Substitutions in a nanobody designed against a Paenibacillus EFTu/EF1A domain protein

The target is the translation elongation factor EFTu/EF1A C-terminal domain-containing protein from Paenibacillus.

Target sequence: MKTVGTVKIYFLTADEGGQSIIPVGNFSIPIIFEEDRELINGLWSAVIEFHKSPNTQRDTTADLYLLFHEKEEAPNHLIKPGMKFELTTNRVIAKGIIETSKNK

Starting nanobody, numbered sequentially rather than by an antibody scheme: QWQLVESGGGLVQAGGSLRLSCTASGFTVSSYLMGWYRQTAGNEREWVAFITPFGLQLYADSVEGRFTISRDNAKNTVYLQMNSLKPEDTAVYYCAARPPPPGPGLRTDYWGQGTPVTVSS

Predicted structure:
Amino acid sequence: MKTVGTVKIYFLTADEGGQSIIPVGNFSIPIIFEEDRELINGLWSAVIEFHKSPNTQRDTTADLYLLFHEKEEAPNHLIKPGMKFELTTNRVIAKGIIETSKNK
Amino acid sequence: QWQLVESGGGLVQAGGSLRLSCTASGFTVSSYLMGWYRQTAGNEREWVAFITPFGLQLYADSVEGRFTISRDNAKNTVYLQMNSLKPEDTAVYYCAARPPPPGPGLRTDYWGQGTPVTVSS
Repeated sequence: MKTVGTVKIYFLTADEGGQSIIPVGNFSIPIIFEEDRELINGLWSAVIEFHKSPNTQRDTTADLYLLFHEKEEAPNHLIKPGMKFELTTNRVIAKGIIETSKNK
Repeated sequence: QWQLVESGGGLVQAGGSLRLSCTASGFTVSSYLMGWYRQTAGNEREWVAFITPFGLQLYADSVEGRFTISRDNAKNTVYLQMNSLKPEDTAVYYCAARPPPPGPGLRTDYWGQGTPVTVSS
């Protein structure tokens, strides 16, 4: 089962702690869900597929799903409307919210 | 054989500081989700902080702004710098290593033996 969220994402500026360059193409990256900051479900990567490609905006929309969504332990249940999240490396580079989700 | 050894605990007055250390052997700390937990008698262990393999630092609300987790890869050591200590920070502090999601197979959290911290008022 693959849960896909429609998300709004804001890529932080360098002054805000993010990156001076924003991603232009689809990518995968570690995700921290607001309701699972203790990482009870482990540390997972999400795939980000921009609705408008190439991406040129810090405020943008995308589809989001877990990179290894097929694994039994994958927290697909966290991909739900209203869930806030952070996209991270050694720092937070973007913040977002899941608007809608569907299972496929 | 892997091992986590904590040190740096002790008695400190409220408002004071301590730095805890956790040295790993048998595995590389930068490949693991490394963290600190604490426990008081009769209660379950409470999460305090994580540092991810990429170096992201995460904190419980109760310690954010006062505690800092860090890592020295050359010494294979994780630190917890505890500032502005309060009596409610009194606990046994445990270092933990959690492997990132692997392929199939069992996952095991690794724990140290703990280092006691007492914060007097």

All structures and binding effects described here are model predictions, which experiments might not reproduce.

Trial 1, G55H+P102N+P104S, is predicted to be advantageous over the starting nanobody and becomes the baseline. In CDR3, P102 only grazes target K71, whereas N102 lies against target W44 and F68 and forms backbone-mediated hydrogen bonds with L43, S45 and K71. Binder H55, in CDR2, and S104 make marginal contacts. The individual contributions are not separated.

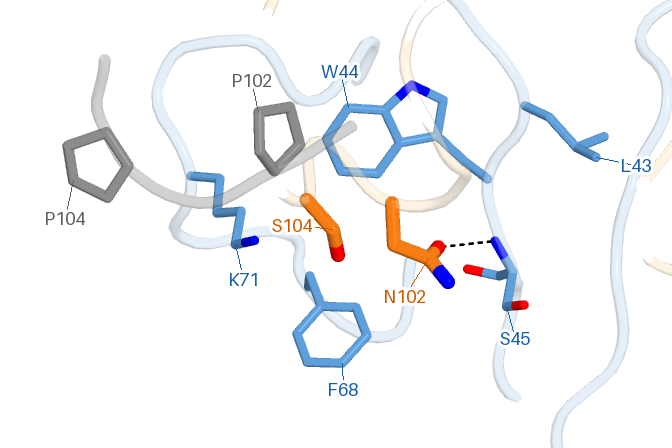
P102N+P104S near target L43, W44, S45, F68 and K71, with the old binder laid onto the new pose, old side chains gray, new ones orange and target residues blue. In every panel, a dashed line is a polar contact in that particular model; the text counts only contacts that most of the models share.

In trial 2, P53M+F54S+N102W is predicted to be severely damaging. No reliable binding arrangement emerges. Serine removes the CDR2 ring that covers target P30 and L43, and tryptophan may be too bulky for the site of binder N102, but either cause is conjecture.

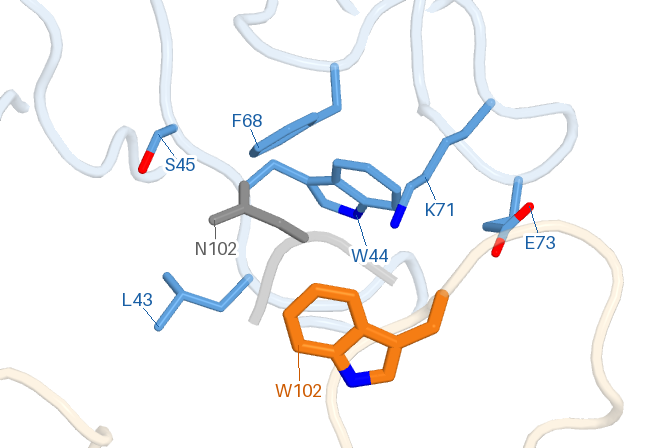
N102W laid onto the earlier design's pose, beside target L43, W44, S45, F68, K71 and E73.

Trial 3, L58R+N102P+L106Q, is predicted to be advantageous and is carried forward. The nanobody shifts, and CDR2 position 58 trades nonpolar contact with target L39 for a salt bridge to target E86. The restored P102 gives up the hydrogen bonds of N102 but still meets target F68, while binder position 106 remains without lasting contact. The charge pair is a plausible source of the gain.

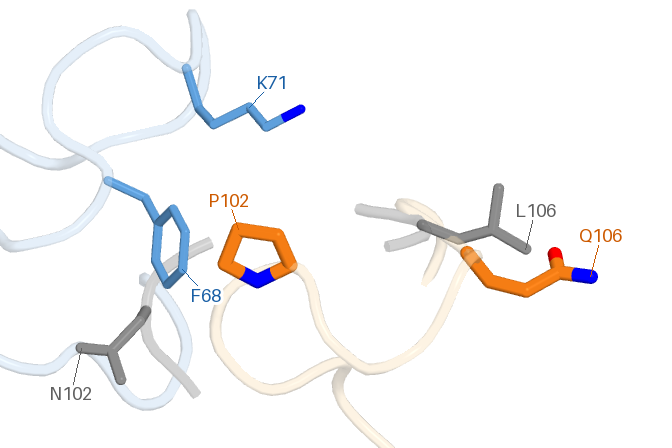
N102P+L106Q with target F68 and K71, the old binder superimposed on the new pose.

R58S, in trial 4, is predicted to be damaging. The short, neutral serine loses the salt bridge to target E86 and finds no other partner, supporting a role for arginine's reach and charge. Binder R98 also loses its hydrogen bond to target I40.

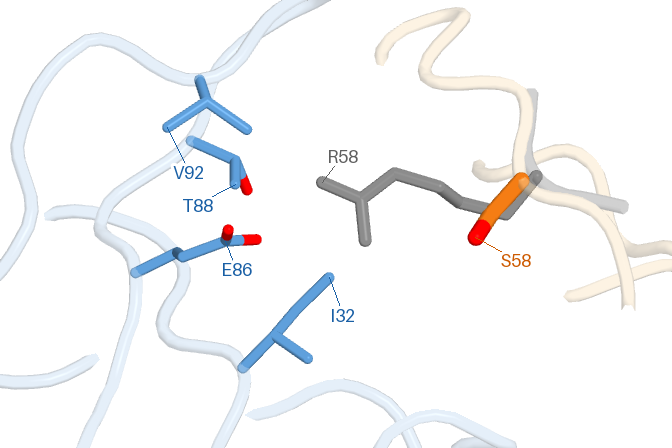
R58S beside target I32, E86, T88 and V92.

Trial 5 combines H55G+R58L+P101G, with a damaging predicted effect. In a shifted pose, binder L58 rests against target I32 and L39 instead of pairing with E86. In CDR3, glycine loses the packing of P101 against target L43 and W44. Both losses may contribute.

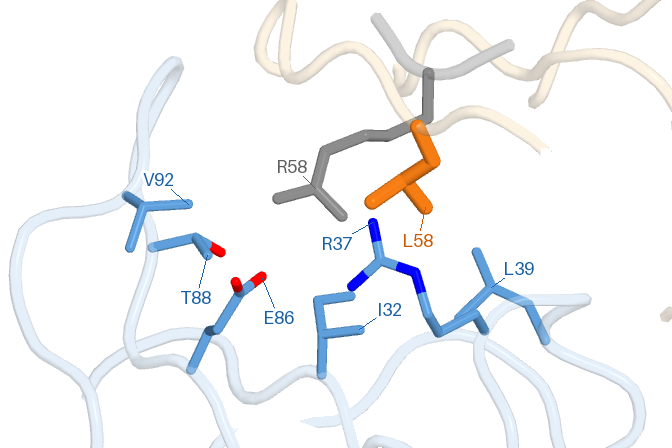
R58L among target I32, R37, L39, E86, T88 and V92.

P101G alone, in trial 6, is predicted to be damaging. Without the proline ring, this position leaves target W44 and only brushes L43. The ring probably supplies useful nonpolar surface and may also stiffen CDR3.

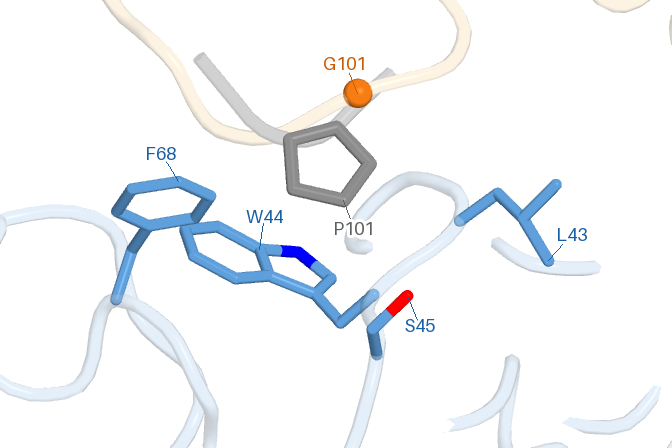
P101G with target L43, W44, S45 and F68.

For trial 7, P100V is predicted to be advantageous and joins the baseline. Where proline scarcely reaches target L43, the branched valine settles against it, suggesting a better hydrophobic fit to this target loop. The neighboring CDR3 prolines also adjust: P101 gains target F68, and P102 moves from F68 to target G42 and W44.

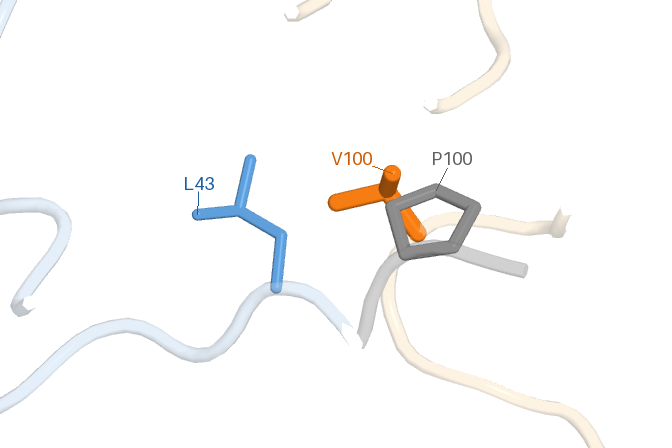
P100V next to target L43.

Trial 8, F54V+H55Q+R98G, is predicted to be strongly damaging, and the nanobody cannot be placed with confidence. In the baseline, binder F54 covers target P30, L43 and T89, while R98 in CDR3 hydrogen-bonds to the backbone of target L39 and I40. Shortening both side chains may loosen CDR2 and CDR3 together.

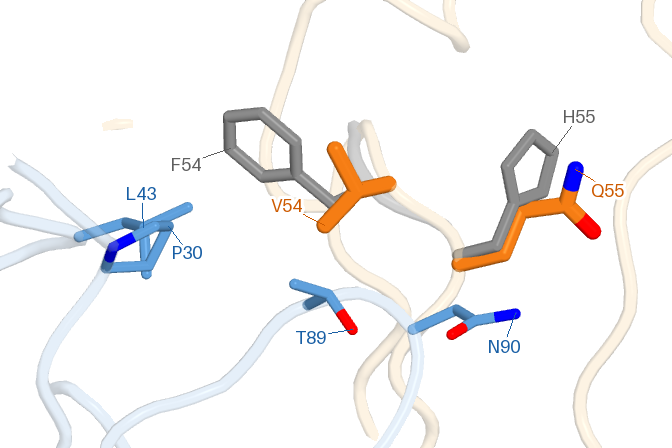
F54V+H55Q near target P30, L43, T89 and N90.

With F50Y+L56S+V100L in trial 9, the predicted effect is severely damaging. No dependable complex is obtained. Serine removes the CDR2 leucine that lies along target T88, N90 and R91. The added hydroxyl at binder position 50, by target E38 and L39, or the larger L100, by target L43, could also fit poorly.

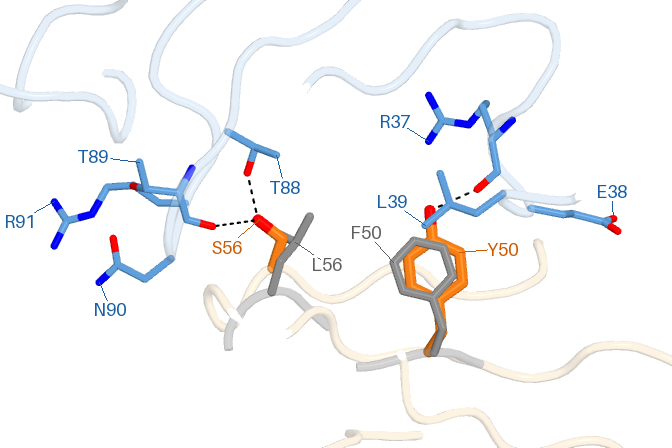
L56S+F50Y with target R37, E38, L39 and T88 through R91.

H55G+L56N+V100S, trial 10, is predicted to be highly damaging and leaves the binding mode uncertain. Polar side chains replace binder L56 and V100, which plausibly weakens packing around target T88 and L43, respectively.

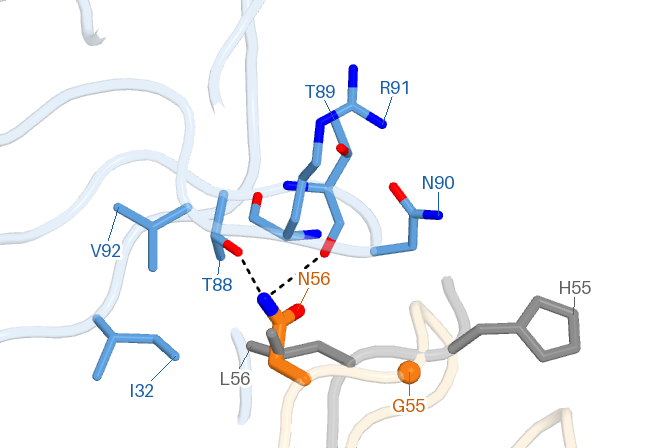
L56N+H55G beside target I32 and T88 through V92.

Trial 11 introduces F54N+P101L+S104G, which is predicted to be strongly damaging. Binder L101 gains backbone hydrogen bonds to target L43 and S45 and touches W44, F68 and K71. However, binder N54 only skims the patch that phenylalanine covers, and G104 loses serine's slight contact with target K71 and E73. The new hydrogen bonds apparently fail to offset the other changes.

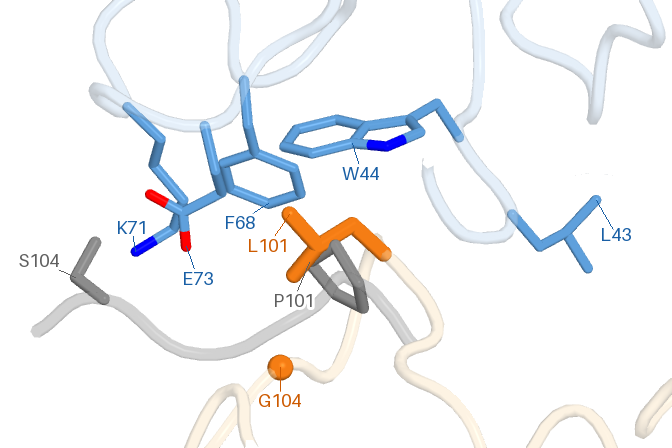
P101L+S104G near target L43, W44, F68, K71 and E73.

In trial 12, R98Y is predicted to be damaging. Arginine donates hydrogen bonds to the backbone of target L39 and I40, whereas tyrosine makes no persistent contact. With no other contacts changing, the loss of those bonds is the likely cause.

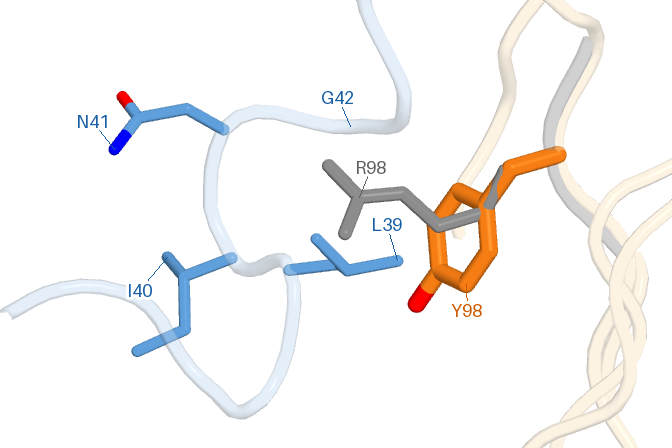
R98Y alongside target L39, I40, N41 and G42.

Trial 13, F54N+L56F+S104G, is predicted to be tolerated, about level with the baseline, which is retained. Binder N54 again makes only light contact, but F56 keeps leucine's partners and extends to target I32 and V92. Because trial 11 shares F54N+S104G, the contrast suggests that L56F compensates for lost packing, that P101L carries a cost, or both.

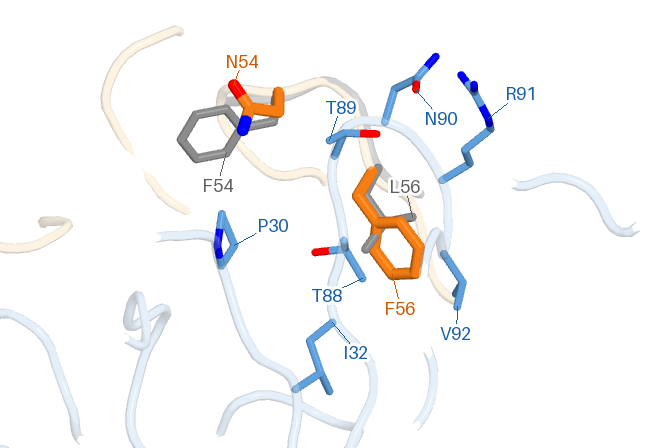
L56F+F54N with target P30, I32 and T88 through V92.

The substitutions of trial 14, R58L+V100A+S104P, are predicted to be severely damaging. The complex has no well-defined geometry. Leucine cannot form the salt bridge to target E86 and alanine offers less surface to target L43, so the losses may compound.

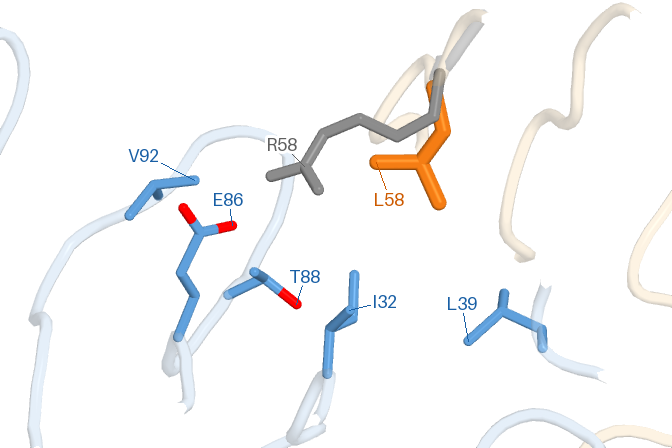
R58L near target I32, L39, E86, T88 and V92.

Trial 15, R58Y, has a strongly damaging predicted effect. Tyrosine leans on target R37 instead of pairing with E86, and binder F54 loses target T89. This agrees with a preference for positive charge at position 58, although the contacts do not clearly explain why tyrosine fares worse than serine.

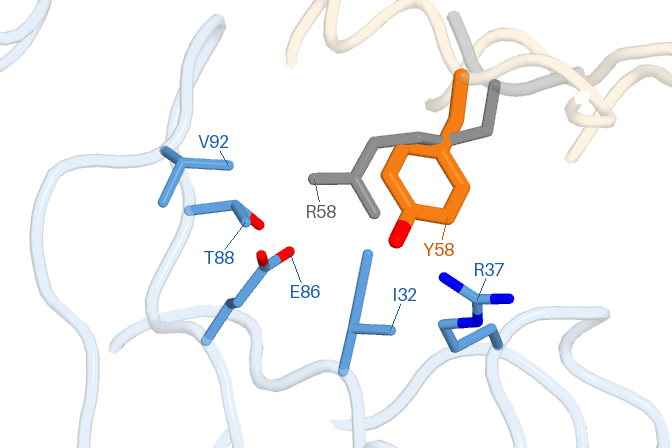
R58Y among target I32, R37, E86, T88 and V92.

In trial 16, L56Q+P102D+S104D is predicted to be highly damaging, with no credible placement on the target. Polar groups replace binder L56 and the P102 ring that sits against target G42 and W44. The aspartates might also be repelled by target E73.

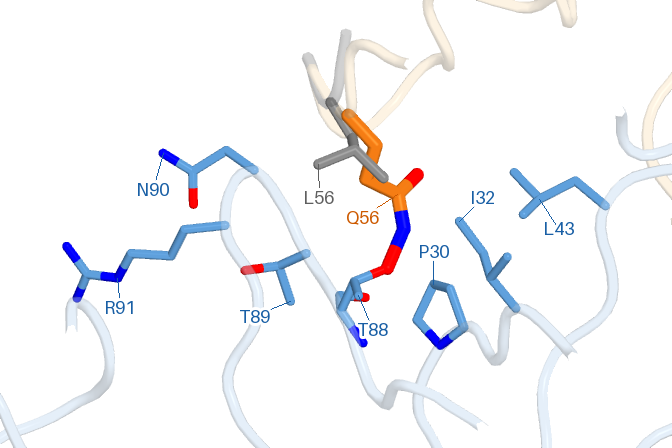
L56Q beside target P30, I32, L43 and T88 through R91.

F50R+H55N+P101I, in trial 17, is predicted to be strongly damaging. In CDR2, R50 keeps contact with target E38 and L39 and hydrogen-bonds to the backbone of target R37, while binder Y37 and D61 gain polar contacts nearby. Yet binder T52 loses target L43, F54 loses target P30 and T89, and I101 only grazes target L43 and W44. The lost packing seems to outweigh the polar gains.

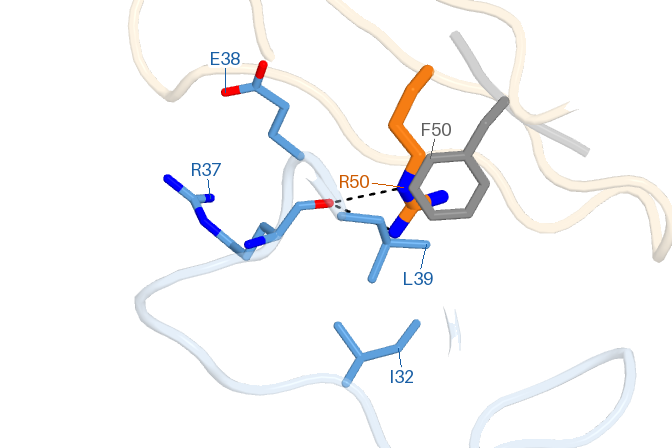
F50R with target I32, R37, E38 and L39.

The best design is the baseline from trial 7, carrying G55H+L58R+P100V+P104S+L106Q. Together these are predicted to be highly advantageous over the start, and the interface is modelled with confidence.

Final sequence: QWQLVESGGGLVQAGGSLRLSCTASGFTVSSYLMGWYRQTAGNEREWVAFITPFHLQRYADSVEGRFTISRDNAKNTVYLQMNSLKPEDTAVYYCAARPVPPGSGQRTDYWGQGTPVTVSS

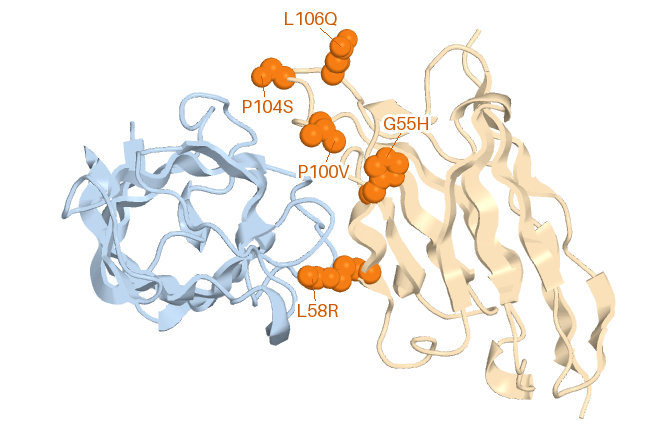
The whole final complex, with the target pale blue, the binder pale orange and side chains that differ from the start as orange spheres.

The predictions favor a binder that combines nonpolar packing with well-placed arginines. Single substitutions give the clearest support for binder R58, paired with target E86; R98, bonded to the backbone of target L39 and I40; a compact hydrophobic valine at 100, against target L43; and proline rather than glycine at 101, by target W44 and F68. Evidence for aromatic or aliphatic side chains at binder positions 50, 54 and 56, which cover target L39, P30 and the stretch from T88 to R91, comes only from combined substitutions. Binder H55, S104 and Q106 have no separately established benefit. The predictions disfavor removing either arginine, making several packing positions small or polar at once, and gaining hydrogen bonds at the expense of existing packing.